Changing a minibinder against a Haloferax DUF7344 protein

The target is a DUF7344 domain-containing protein from Haloferax.

Target sequence: MAREMGGQETDAGGVFEALANPAQRELLFALADANPVDDETLDPAELLTSDGEVDIPERTQIGLYHVHLPKLDEFGFIRWDRENGQICTGDGWNDVAPVLDVIRENEERFPEGVL

Starting minibinder: QPEFESEEQKLFFKIMSNLAKYLVEFNKGKLTEEEVIELIKEEMSDEEFEKYKEFIEGMVKVMFKFIKKQ

Co-folded model of the target and the binder:
């Protein structure tokens, strides 16, 4: 039970794990692109909604709220307000940025839709 | 495990998953940068490695951001 710290400890290995997962990667990129200022909170389902769509699919919502948000919050990359269903960047967010940068710098090496 | 629609999606997942695995030993000082690259290279073909070498090297270099310097 060594992870009962109650703090915002960043697991460095967790950043690569999070960005390996397509759903978690998509959310983290969307959050980075939204570029929230101060303590602005955002609706994670809206972040993942394509322009012109109303809602993400139900199975995607289940994964988002029951698997991905809890994991990203535990790693400290986001802070998740479960009561209001909103997120903001967490104390570990600066560990995400350099990995995102490398992915974006190499985006053209991958066929469209891969990343 | 995730369902992948292309070999490139599978390869990206594999590279990132391997980096997550090797970062633990890298932070302990038990692996060098070159050793991490060699371990990743061993899990793909020579053709795959040449195609994604710059991406792999960039990822390995960013691992230095996670080392606690004395």
């Amino acid at each position: 039970m060594a992870r009962e710290m109650g703090g915002q400890e960043t697991d460095a290995g967790g950043v690569f794990e999070a960005l390996a997962n397509p759903a978690q990667r998509e959310l983290l990129f969307a959050l980075a692109d939204a570029n929230p200022v101060d303590d602005e909170t955002l609706d994670p389902a809206e972040l993942l909604t394509s322009d012109g769509e109303v809602d993400i699919p139900e199975r995607t919502q289940i994964g988002l709220y029951h698997v991905h948000l809890p994991k990203l919050d535990e790693f400290g990359f986001i802070r998740w307000d479960r009561e209001n269903g909103q997120i903001c960047t967490g104390d570990g967010w600066n560990d995400v940025a350099p990995v995102l940068d490398v992915i974006r710098e190499n985006e053209e090496r991958f066929p469209e839709g891969v990343l | 495990q995730p369902e992948f629609e292309s070999e490139e999606q599978k390869l990206f997942f594999k590279i990132m998953s391997n980096l997550a695995k090797y970062l633990v030993e890298f932070n302990k000082g038990k692996l060098t940068e070159e050793e991490v690259i060699e371990l990743i290279k061993e899990e793909m073909s020579d053709e795959e490695f040449e195609k994604y070498k710059e991406f792999i090297e960039g990822m390995v270099k960013v691992m230095f951001k996670f080392i606690k310097k004395q």

All structures and binding effects described here are computed by a model rather than measured.

Step 1 makes E8→D + F13→L + Y52→E in the binder, and predicted binding is much weaker. The model can no longer place the binder with confidence. Originally, E8 lies against target P111 and V114, F13 against target A20, and Y52 against target F110. Shorter side chains may fall short of these partners, and glutamate is a poor substitute for a ring beside a phenylalanine.

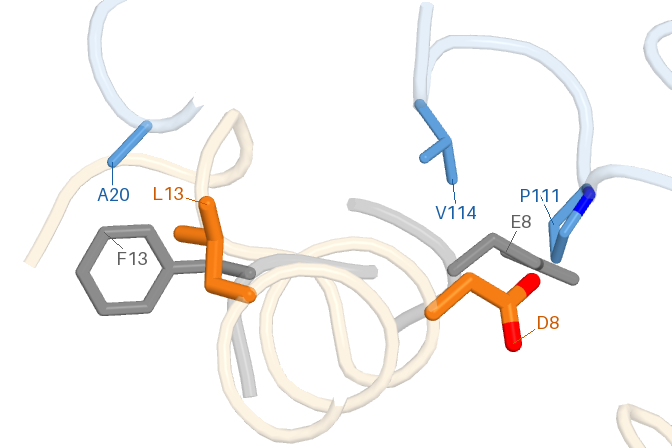
Binder changes E8→D and F13→L near target A20, P111 and V114, with old side chains gray, new ones orange and target residues blue. In every panel, a dashed line is a polar contact in that particular model; the description keeps to bonds found in a majority of the models.

Step 2 returns to the starting design with Q9→D + L23→Y, which is predicted to be deleterious. D9 still touches target V114 but lacks the glutamine's hydrogen bond to the backbone of target G113. Y23 keeps the leucine's contact with target A12 and loses the one with target F16. Either loss could matter, and the start remains the running best.

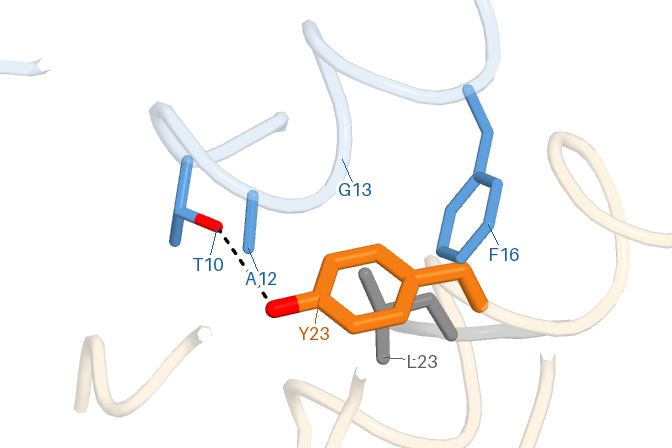
L23→Y beside target A12, G13 and F16.

With M16→F + M59→I + F66→D, step 3 gives much weaker predicted binding. No reliable pose emerges. All three original residues touch target F16, with M59 and F66 also reaching target V99. Swapping flexible methionines for stiffer shapes, and a ring for a charge, probably spoils the fit to this hydrophobic surface.

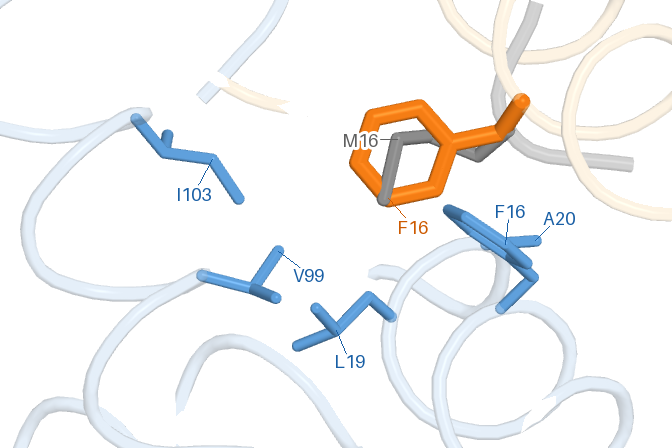
M16→F among target F16, L19, A20, V99 and I103.

Step 4, Q9→R + M16→E + F55→N, is predicted to be strongly deleterious. Its placement on the target is uncertain. In the running best, M16 covers target F16, L19 and A20, while F55 nestles among target V102, I103, N106 and F110. Polar replacements would be costly to bury at these largely nonpolar sites, which may explain the result whatever R9 does.

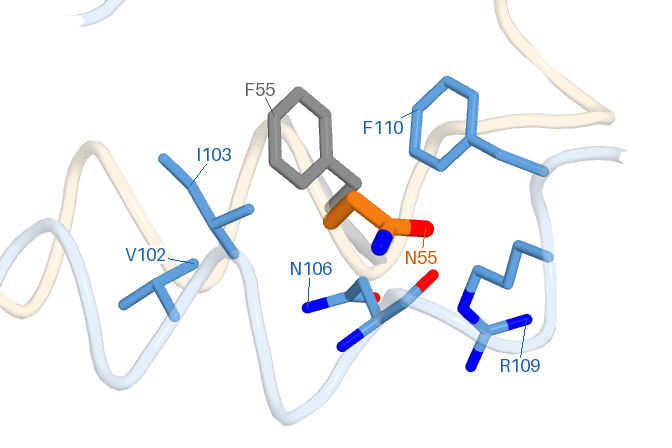
F55→N near target V102, I103, N106 and F110.

Step 5 combines L23→Y + Y52→F + G58→Q, and predicted binding is stronger. G58 only grazed target V102, whereas Q58 rests on it and hydrogen-bonds to target N106. F52 keeps the contact with target F110 and adds target R109, while Y23 moves to target G13. The bond from binder Q9 to target G113 disappears. L23→Y has now appeared in both a loss and a gain, so its own effect is unclear. All three changes enter the running best.

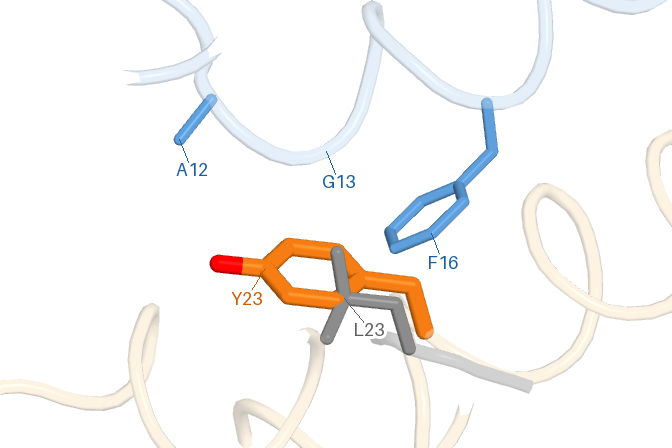
L23→Y with target A12, G13 and F16.

For V62→F + F66→K + Q70→F in step 6, predicted binding is much weaker. The binder shifts, and position 62 trades target P98 for V102. F66 had spanned target A12, V15, F16, D95 and V99, but K66 finds no lasting partner, even with the acidic D95 in that patch. Position 70 makes no consistent contact before or after. Losing the ring at 66 is a plausible cause.

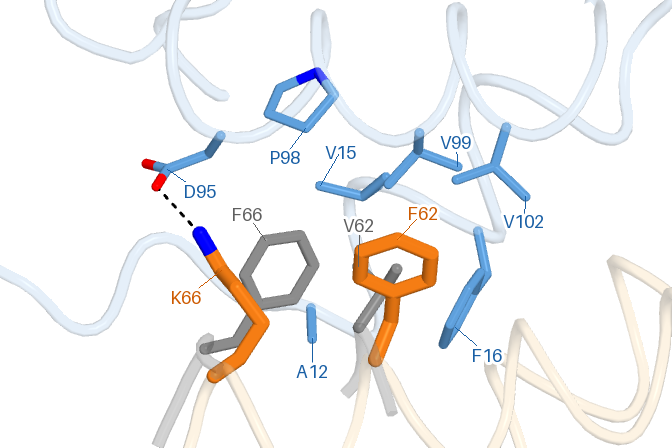
F66→K and V62→F near target V15, F16, D95, P98 and V102.

Step 7 introduces L19→F + A20→G + E54→P and weakens predicted binding. F19 touches target F16, as the leucine did. Binder A20 sat against target F16 and E17, but glycine only brushes target G13 and F16. P54 still meets target R109, without the former salt bridge. Glycine and proline also tend to destabilize helices, which may add to the cost.

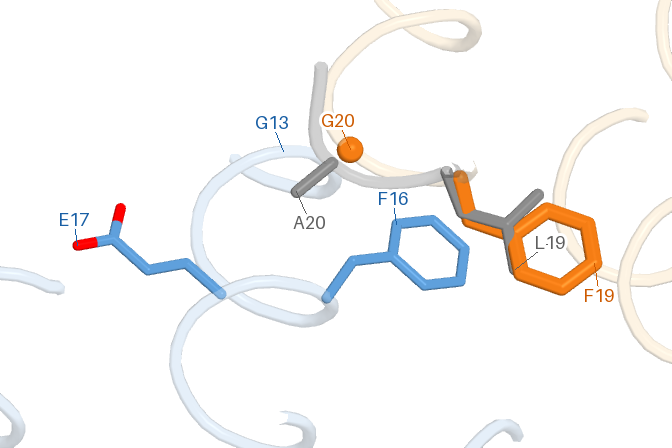
Binder A20→G and L19→F facing target G13, F16 and E17.

In step 8, S17→D + F55→Y is predicted to be highly deleterious. The binder settles differently, and Y55 holds target V102 and N106 but loses I103 and F110. D17 gives up the serine's faint contact with target A20. The tyrosine hydroxyl may be hard to accommodate in a nonpolar pocket, although the added charge at 17 could also contribute.

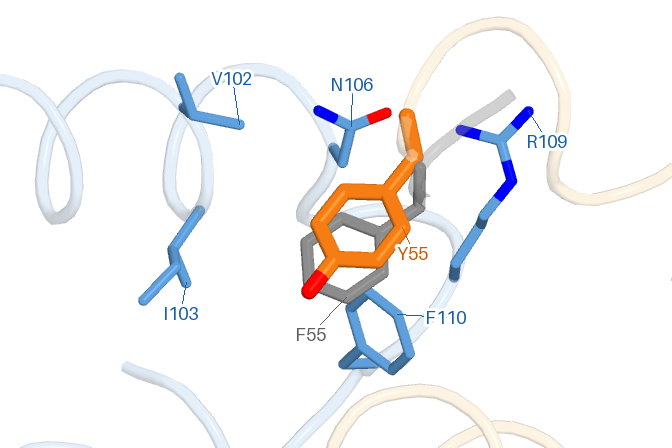
F55→Y among target V102, I103, N106 and F110.

Predicted binding is far weaker in step 9, with F12→E + M16→D + V62→W. The model finds no convincing arrangement for the pair. F12 had lain against target R25, I103, F110 and V114, and M16 against target F16 and A20, so the two acids probably strip the first helix of its hydrophobic anchors. Tryptophan also adds considerable bulk where valine met target P98.

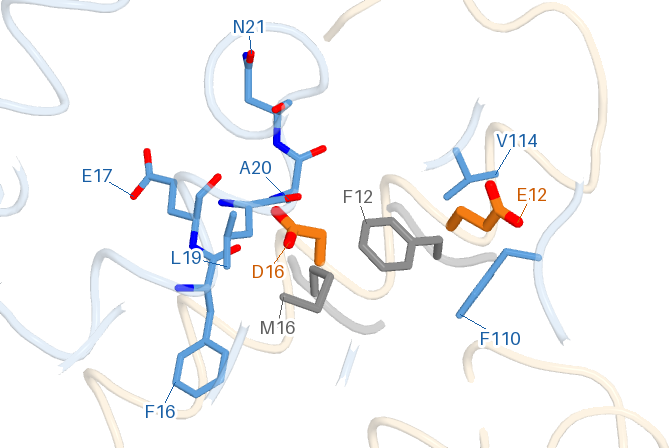
Binder F12→E and M16→D near target F16, A20, F110 and V114.

Step 10, E54→K + K69→R, is predicted to be beneficial. K69 had no regular partner, whereas R69 forms a salt bridge with target D95. K54 gives up the bridge to target R109 and only skims that residue and target N106. Binder Q9 regains its bond to target G113. The new charge pair is a likely source of the gain, and the old one appears dispensable. Both changes join the running best.

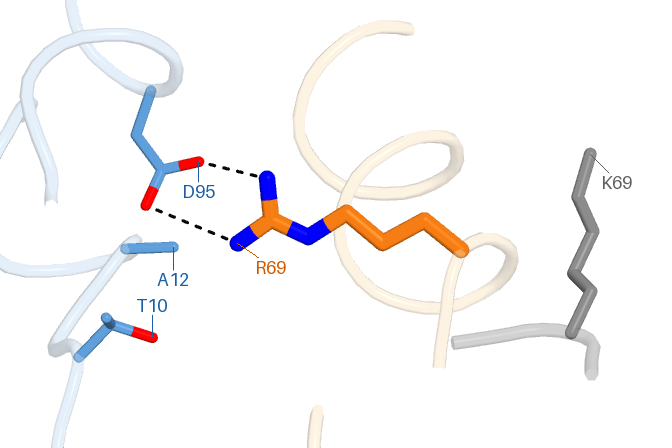
K69→R near target T10, A12 and D95.

Step 11 makes P2→A + M16→L, leaving predicted binding much weaker. The binder has no dependable pose. P2 had rested on target P22, and M16 on target F16, L19 and A20. Every variant replacing M16 so far has lost its pose, even with a hydrophobic substitute. This suggests that methionine's long, unbranched shape matters, though it is never changed alone.

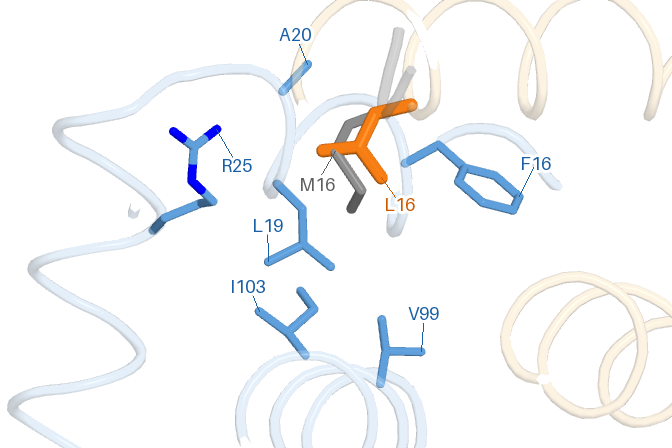
M16→L among target F16, L19, A20 and I103.

E8→F + V62→W + M63→Y, in step 12, is predicted to be strongly deleterious. The new rings do find partners as the binder moves. F8 takes over target R25, I103, F110, V114 and L115, the site F12 had occupied. W62 reaches target V15, F16, P98 and V99 and bonds to the backbone of D95, while Y63 exchanges target F16 for A12. Binder P2 and Q9 lose their former contacts. The bulky residues seem to win their contacts by displacing a better arrangement.

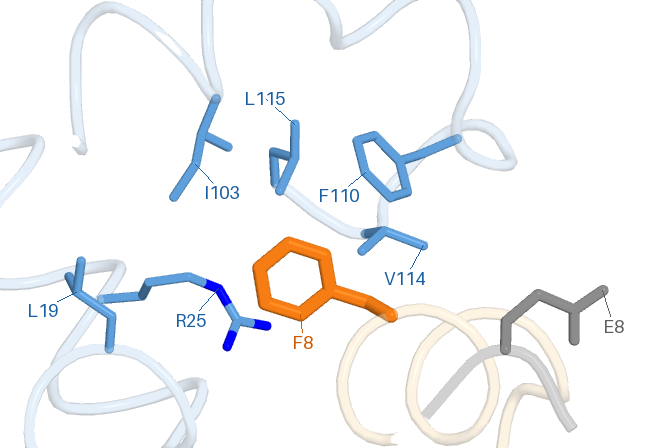
E8→F beside target R25, I103, F110, V114 and L115.

Step 13 pairs F12→E + F52→M, and predicted binding drops sharply. In an altered pose, E12 forms a salt bridge with target R25 but abandons target I103, F110, V114 and L115. M52 no longer holds target F110, and binder E8 loses target P111 and V114. A charge pair apparently cannot make up for so much hydrophobic packing.

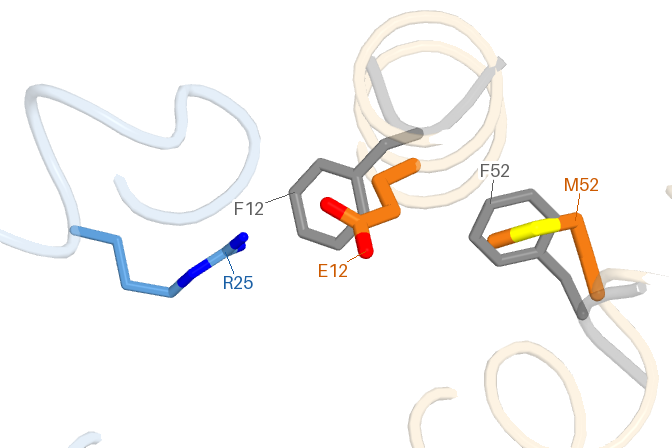
F12→E and F52→M, shown with target R25.

Step 14 makes F13→Y + A20→G, and the prediction is for weaker binding. Y13 meets target A20 just as the phenylalanine did. G20 again loses the close fit against target F16 and E17. Together with step 7, this suggests that the alanine's methyl group is useful, either for packing or for steadying the helix.

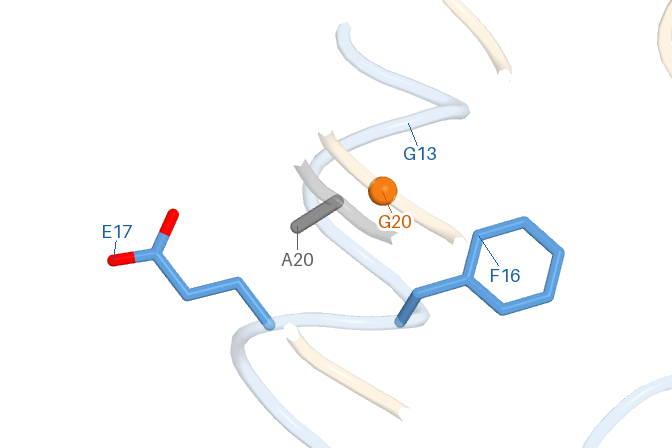
Binder A20→G opposite target G13, F16 and E17.

With E8→T + F55→Y + F66→Y, step 15 has much weaker predicted binding. The binder's position becomes uncertain. E8 had touched target P111 and V114, while both phenylalanines sat on mostly nonpolar surfaces, F55 by target I103 and F110 and F66 by target V15, F16 and V99. As in step 8, an added hydroxyl may be unwelcome, but the threonine could share the blame.

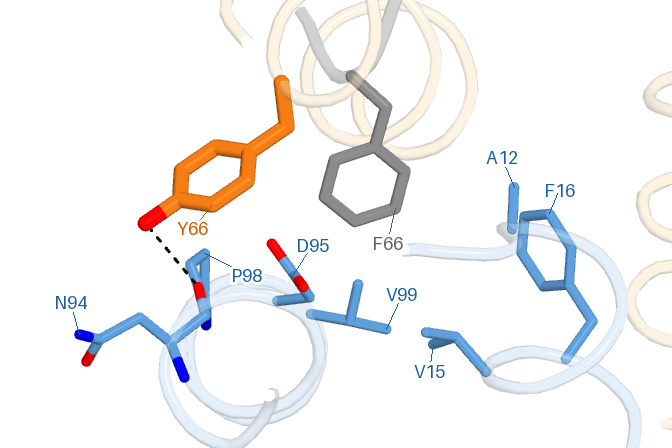
F66→Y near target V15, F16, D95, P98 and V99.

Step 16 brings E5→K + K51→I + K68→A, and predicted binding is stronger. I51 settles against target P111, a nonpolar partner for a position that previously had none. Positions 5 and 68 make no sustained contact before or after. Binder S6 now bonds to the backbone of target G113, while Q9 moves its bond to the backbone of target L115 and touches target P22. The isoleucine and this rearrangement may both help. The running best takes all three changes.

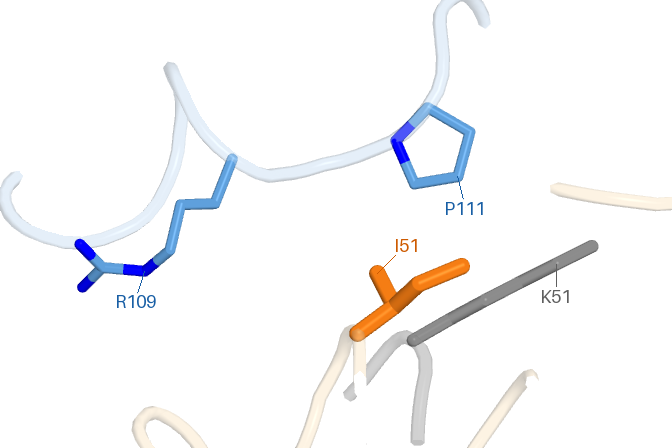
K51→I beside target R109 and P111.

Step 17, Q9→D + K54→V + F66→M, is predicted to be deleterious. D9 gains a salt bridge with target R25 but loses the glutamine's contacts with target P22, V114 and L115. V54 still touches target R109 and removes the lysine's nearby positive charge. M66 keeps much of the phenylalanine's patch but misses target P98 and V99. The lost contacts seem to outweigh the better charge matching, and the running best stands.

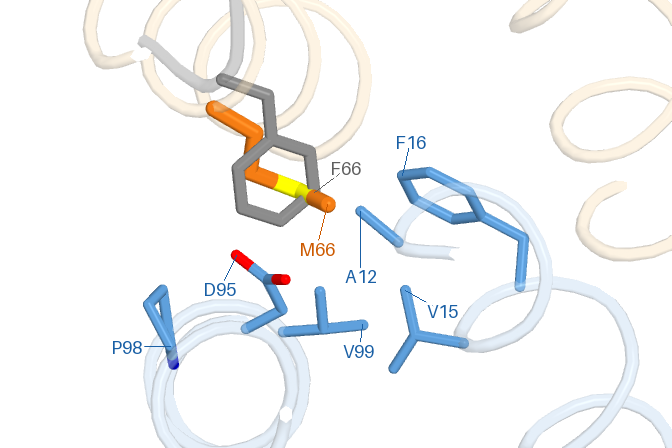
F66→M among target V15, F16, P98 and V99.

The best design overall comes from step 16 and carries E5→K + L23→Y + K51→I + Y52→F + E54→K + G58→Q + K68→A + K69→R. Its interface is modelled with confidence, and its predicted binding is much stronger than that of the start.

Final sequence: QPEFKSEEQKLFFKIMSNLAKYYVEFNKGKLTEEEVIELIKEEMSDEEFEIFKKFIEQMVKVMFKFIARQ

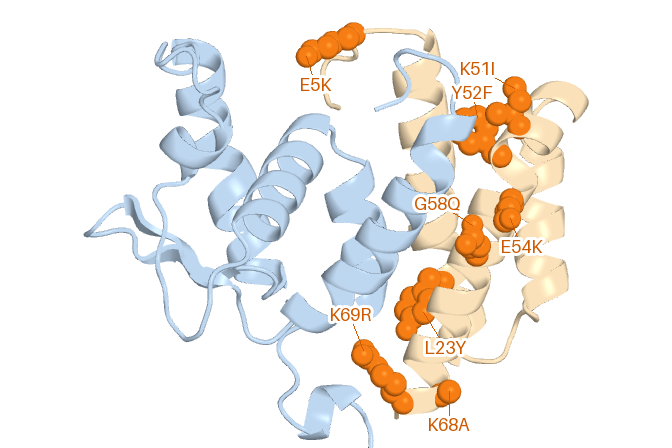
The final complex, with the target pale blue, the binder pale orange and side chains that differ from the start as orange spheres.

Because the changes were made in groups, the lessons for single positions are inferences. The predictions favor a hydrophobic core presented by the binder's first and third helices. Binder F12 and F55 supply plain aromatic rings around target I103 and F110, and F66 supplies another over target V15, F16 and V99. Flexible M16 and M59 fit against target F16, with A20 and V62 as compact neighbors.

Around that core, the predictions favor nonpolar I51 and F52 near target P111 and F110, glutamine at 9 to bond with the backbone of the target's C-terminal loop, glutamine at 58 to reach target E105 and N106, and arginine at 69 to pair with target D95. They disfavor charges or hydroxyls in the core, replacement of M16, large rings at 62, glycine at 20, and salt bridges gained at the expense of hydrophobic packing.